# Tuning a nanobody against a Bacillota DNA alkylation repair protein

Target sequence, possibly one domain of the protein: MDKYNKMRILFEQYSNSEKAREMSKYMRNMFKFYGIPTPIRKSLYKDFLKEEKQSKQVDWNFLNQCFQDEHREFQYLVYDYLIKLNKFLSYEDISKIENYIRNKQWWDTIDFFDQELEPLG

Starting nanobody: QVQLQESGGGLVQAGGSLRLSCAASGSISGATLMTWYRQAPGKQREWVATMDKDGNKYYASSVEGRFTLSRDNAKNTVYLQMNSLKPEDTAVYYCNLVLGFDIYWGQGTQVTVSS

Modelled complex:
Amino acid sequence: MDKYNKMRILFEQYSNSEKAREMSKYMRNMFKFYGIPTPIRKSLYKDFLKEEKQSKQVDWNFLNQCFQDEHREFQYLVYDYLIKLNKFLSYEDISKIENYIRNKQWWDTIDFFDQELEPLG
Amino acid sequence: QVQLQESGGGLVQAGGSLRLSCAASGSISGATLMTWYRQAPGKQREWVATMDKDGNKYYASSVEGRFTLSRDNAKNTVYLQMNSLKPEDTAVYYCNLVLGFDIYWGQGTQVTVSS
């Protein structure tokens, strides 16, 4: 089973329909959510990101699979992954990052959503 | 391979208390998340409470203020203290442990709250 499907199963185990509705409503129903609070979400993939960093290369196929998932938590994973492995990015990768930023507006909403999760959690 | 065993379930009157235990066959200090779920007959499995690697605790709104997580790393055990129990808390309670991508489930313990 590939890394994306392993992570998807993990996120599904931690989904919360009540929190998902609250998160989606707060985002004006622009995004679907599993409903995983930020501290739990980051804990779920903390060790995975460490292992990915040890490979010293970005797995763009994995990131593209995550980005295409309809749930917002995968957009946050893409962001956290790129931050964690930022020193392995090259100049030609900038266009891929720009495509993520232009699609789904995830860059702006990540900071705002993280602030909102702390009071809910 | 980790094995989980829940215990402490039983029959209790509304307003009463129970303490559930989840004993692991190995160290829980490396676990990413330790979670209690519950499932009533004919209903979907419901998240109850989660403890993360740093000891932070998170609760479903239906149980917050009534249920408390704790752990004993020396005994490799997670506890769920359930106070002010209601008939709607009746369910099989399952312990869940996440270690990397590996997910471990206990077999469950029945909690029945009579009115």

The site on this DNA alkylation repair protein is mostly helical. Target K6, M7, L10, Q13 and Y14 form one stretch, and target P39, I40, S43, L44, D47 and F48 another. Numbering is sequential along each chain, with no antibody scheme. Each effect reflects how a model rates a predicted interface, so structures and outcomes alike are computed, not measured.

## CDR3 and the surface around target L10

The first candidate carries V98A, shortening a CDR3 valine that rests on target L10 and Y14. Predicted binding is essentially unchanged, and the starting design remains the current lead. A98 only grazes target Y14, and binder T35 loses its contacts with that ring. New hydrogen bonds from binder Q44 and R45 to target E18 and N16 may compensate.

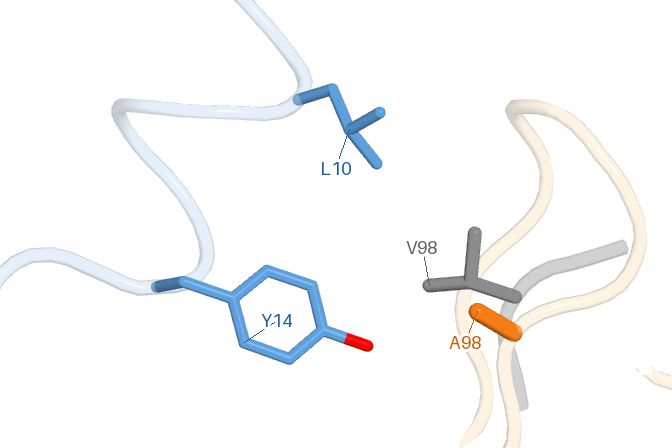
V98A beside target L10 and Y14, with the old side chain in gray, the new one in orange and target residues in blue. These views use one predicted model apiece and draw its polar contacts as dashes; the discussion ignores those that don't recur across predictions.

F101A removes a CDR3 ring that lies against target K6, M7 and F48. This candidate ranks lower and is dropped. The model cannot place it reliably, so there are no new contacts to inspect, but alanine is probably too small to cover this largely nonpolar patch.

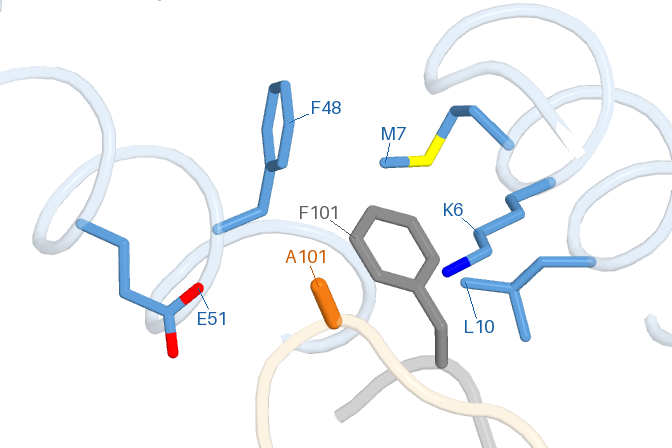
F101A with target K6, M7, L10 and F48.

F101L offers the same three target residues a leucine instead. Predicted binding is improved, making this the current lead. L101 keeps all three contacts and adds target L10, while binder D102 gains a salt bridge to target K6 and binder T50 leaves target I40. A large hydrophobic side chain seems to suit the patch without having to be aromatic.

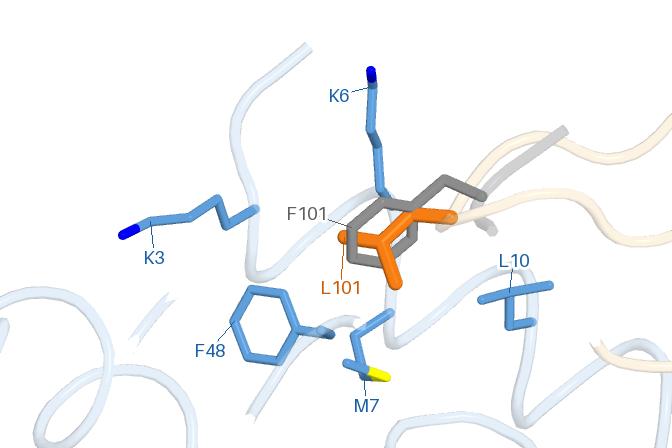
F101L among target K6, M7, L10 and F48.

Next come T32I, L101T and I103L together. In CDR1, T32 touches target L44; in CDR3, L101 covers the patch just described and I103 meets target L10 and Q13. The combination ranks far lower and is discarded. No dependable binding mode emerges. A small, polar threonine at 101 is a plausible cause, but the three effects cannot be separated.

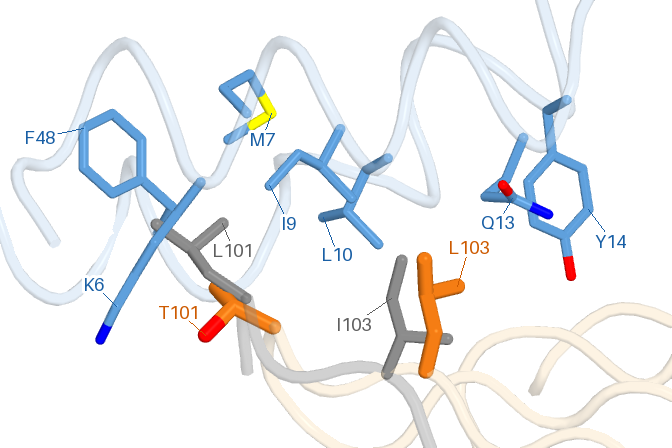
L101T and I103L near target K6, M7, L10, Q13 and F48.

V98A is now made alongside L101, again trimming the valine that contacts target L10 and Y14. Predicted binding is reduced, so the current lead keeps valine. With the complex too uncertain to read, contacts cannot explain the drop, though the effect of position 98 apparently depends on its neighbours.

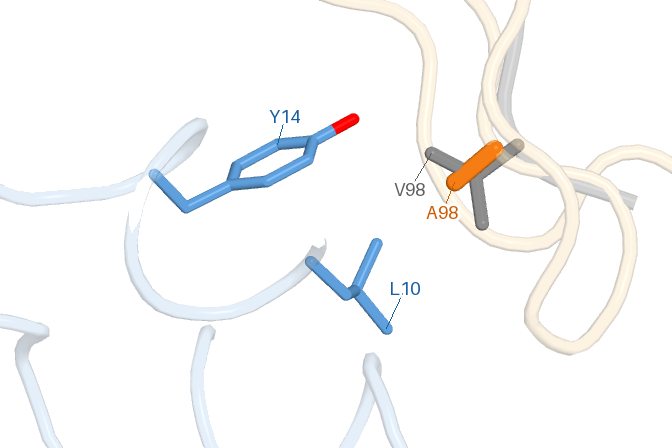
V98A next to target L10 and Y14.

## CDR1 and CDR2, from target Y14 to D47

T32S takes a methyl group off the CDR1 residue that leans on target L44. It ranks higher and is carried forward. S32 only brushes target S43 and L44, but binder T50 regains target I40 and binder V98 reaches target L44. The smaller residue may let the surrounding surface settle closer.

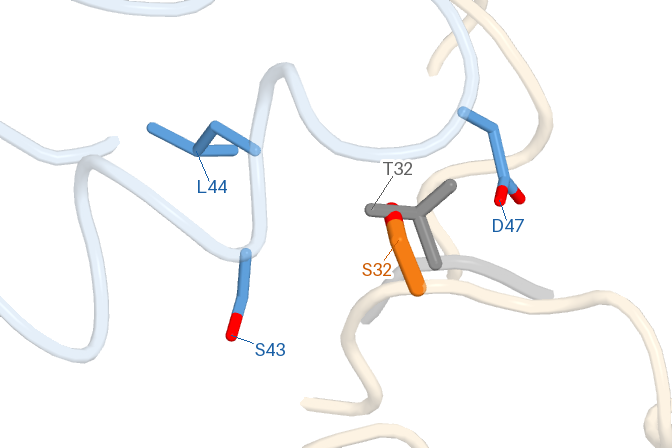
T32S beside target S43, L44 and D47.

T35V swaps a hydroxyl for a methyl in a CDR1 residue that both touches and hydrogen bonds to target Y14. Predicted binding is sharply reduced, and threonine stays. The model finds no convincing placement. Since the two side chains are nearly the same size, losing the hydroxyl is the likely problem.

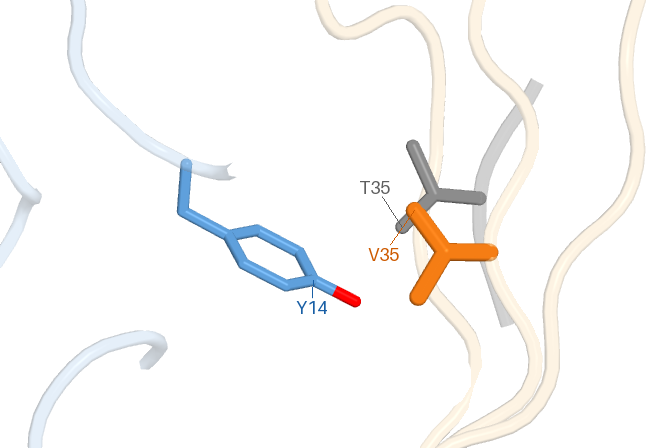
T35V and target Y14.

L33I moves the branch point of a CDR1 side chain nestled against target Y14, S43 and L44. The candidate ranks lower and is set aside. I33 holds target S43 and L44 but misses Y14, and binder V98 slips off target L44. Branching nearer the backbone probably makes it harder to span both stretches of the site.

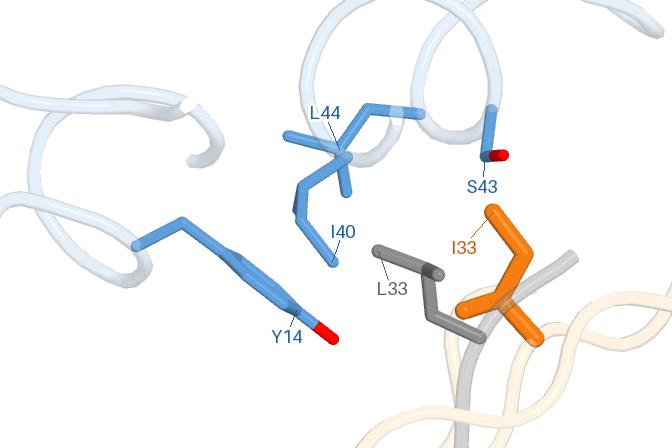
L33I among target Y14, I40, S43 and L44.

The next candidate combines G30R in CDR1 with D52L and K53R in CDR2. Beforehand, G30 skims target D47, D52 skims target S43, and K53 forms a salt bridge with target D47. Predicted binding is improved, and all three join the current lead. L52 sits against target P39 and S43, R53 keeps the salt bridge, and R30 makes only marginal contact, while binder T50 loses target I40. Replacing an acid near target D47 with a nonpolar group could help, although no mutation is tested alone.

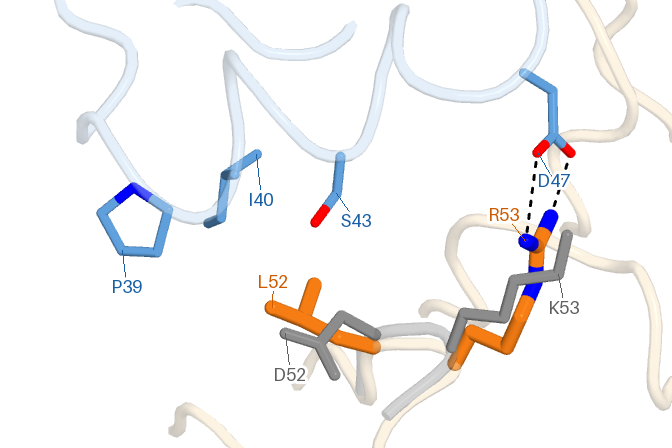
D52L and K53R facing target P39, I40, S43 and D47.

L33F puts a ring in place of the CDR1 leucine lying between target Y14, S43 and L44. It ranks far lower, so leucine is retained. There is no trustworthy structure to examine. Taken with L33I, the result suggests that this position needs a particular shape as well as hydrophobicity.

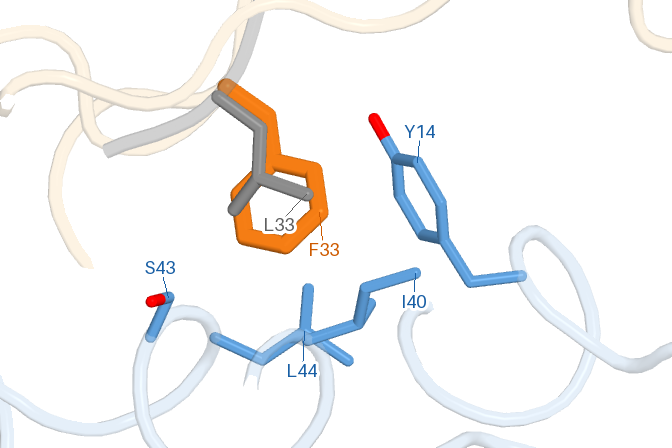
L33F with target Y14, I40, S43 and L44.

## CDR3 and its neighbours across the site

V98A is applied to a current lead that now has altered CDR1 and CDR2 loops, with the valine still against target L10 and Y14. Here it ranks higher and is kept. A98 contacts target Y14, binder R30 gains a salt bridge to target D47, and the backbone of binder S32 hydrogen bonds to target S43.

There are costs: binder R30 approaches the like charge of target K50, binder L33 leaves target S43, and binder T35 and Y37 lose hydrogen bonds to target Y14 and the Q13 backbone, respectively. Alanine may allow a shift that pays off only when the other loops can exploit it, which would fit its three different outcomes.

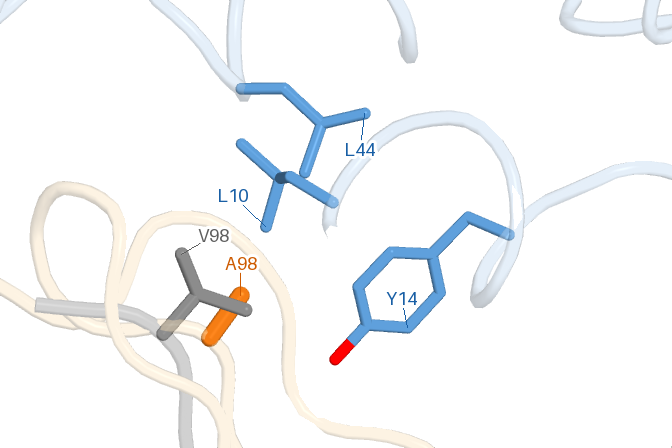
V98A near target L10, Y14 and L44.

S32A, L97W and D102N arrive together. S32 in CDR1 hydrogen bonds with target S43; in CDR3, L97 lightly touches target Y14 and D102 pairs with target K6. Predicted binding is greatly reduced, and none is adopted. A32 loses the hydrogen bonds, W97 scarcely reaches target Y14, and N102 has no stable partner. The bridge from binder R30 to target D47 also goes. These polar losses may outweigh new contacts from binder Y37 and Y58, but no single mutation can be blamed.

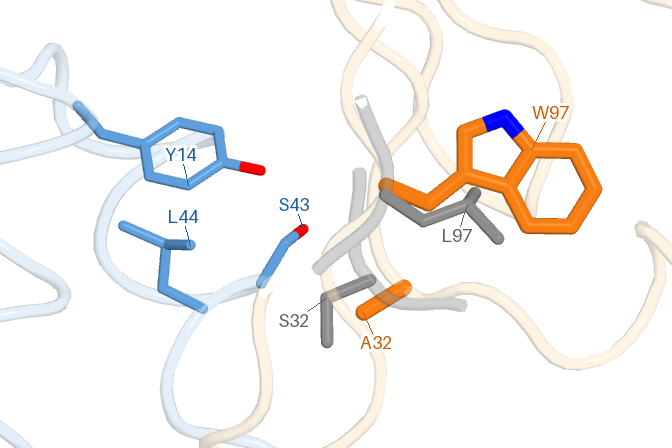
S32A and L97W beside target Y14, S43 and L44.

L101F restores the original ring where leucine now touches target K6, M7 and F48. The candidate ranks higher and becomes the current lead. F101 also reaches target L10, and binder L52 and Y58 pick up target S43 and P39, although the bridge from binder D102 to target K6 is among the contacts lost. In both directions of this swap, the favored residue is the one that reaches target L10. Perhaps the ring fills room left by the smaller A98.

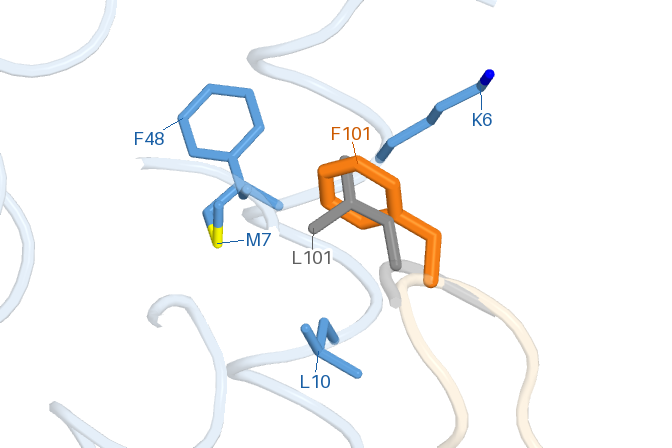
L101F among target K6, M7, L10 and F48.

## CDR2 and the ends of CDR3

T50W, N96Y and I103Y introduce three aromatics. T50 in CDR2 contacts target I40; in CDR3, N96 touches and hydrogen bonds to target Y14, while I103 lies across target L10, Q13 and Y14. This set ranks far lower and is not kept. W50 still meets target I40, but Y96 moves its hydrogen bond to target Q13, and Y103 shifts to target I9 and Q13. Binder F101 loses target L10, and binder R30 its salt bridge. The combined bulk probably disturbs a close fit.

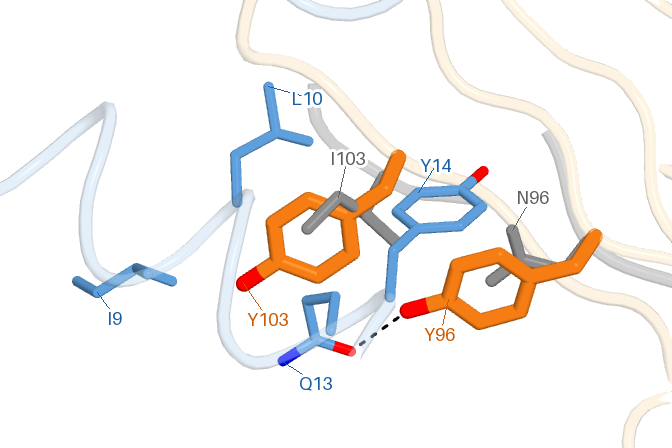
I103Y and N96Y with target I9, L10, Q13 and Y14.

Y58S, N96S and I103L change a CDR2 tyrosine resting on target P39 and the same two CDR3 residues around target Y14. Predicted binding is strongly reduced, leaving the current lead in place. The binding geometry is unresolved. The serines may be too short to reach the old partners, though the leucine could contribute too.

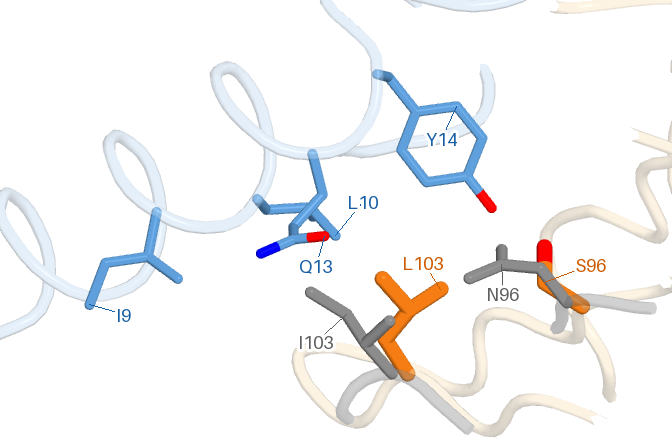
I103L and N96S near target L10, Q13 and Y14.

R53H replaces the CDR2 arginine that forms a salt bridge with target D47. It ranks lower, and arginine stays. H53 makes only glancing contact with target S43 and K46. Histidine is shorter than lysine or arginine and mostly neutral, which likely explains the missing bridge.

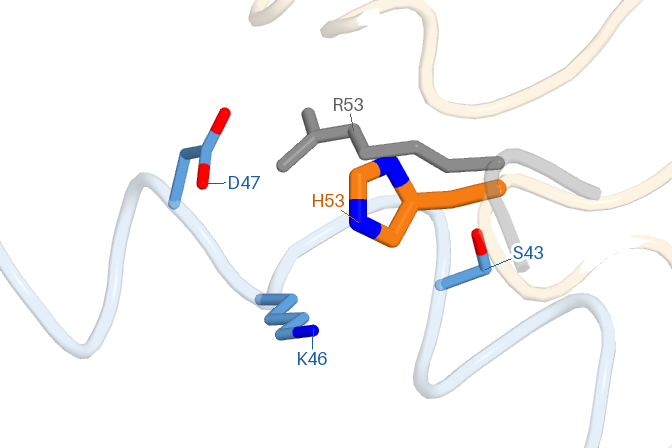
R53H beside target S43, K46 and D47.

## The whole interface

The best design carries G30R, T32S, D52L, K53R and V98A, with position 101 back to phenylalanine. It ranks far higher than the start, and its interface is predicted with confidence.

Final nanobody: QVQLQESGGGLVQAGGSLRLSCAASGSISRASLMTWYRQAPGKQREWVATMLRDGNKYYASSVEGRFTLSRDNAKNTVYLQMNSLKPEDTAVYYCNLALGFDIYWGQGTQVTVSS

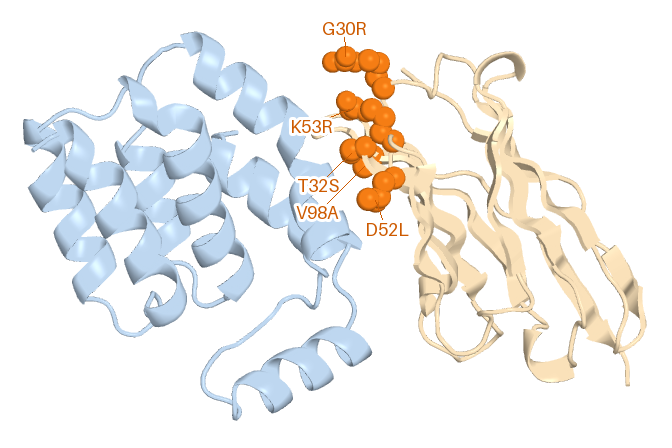
The final complex, with the target in pale blue, the binder in pale orange and side chains that differ from the start as orange spheres.

The predictions favor a closely fitted hydrophobic centre. Binder position 101 needs a large nonpolar residue against target M7, L10 and F48, and position 33 prefers leucine between target Y14 and L44. Binder N96 and I103 hold target Y14, though they are only changed in groups. Alanine at 98 is favored only once CDR1 and CDR2 have changed.

Along the other stretch, the predictions favor long, positive side chains at binder 30 and 53 for target D47, serine at 32 by target S43, and leucine at 52 over target P39 and I40. The evidence for 30 and 52 comes from a combined change.

For predicted binding, avoid small residues at 101, isoleucine or phenylalanine at 33, histidine at 53, and several new aromatics at once. Threonine is also favored over valine at 35, even though its hydrogen bond is absent from the final model.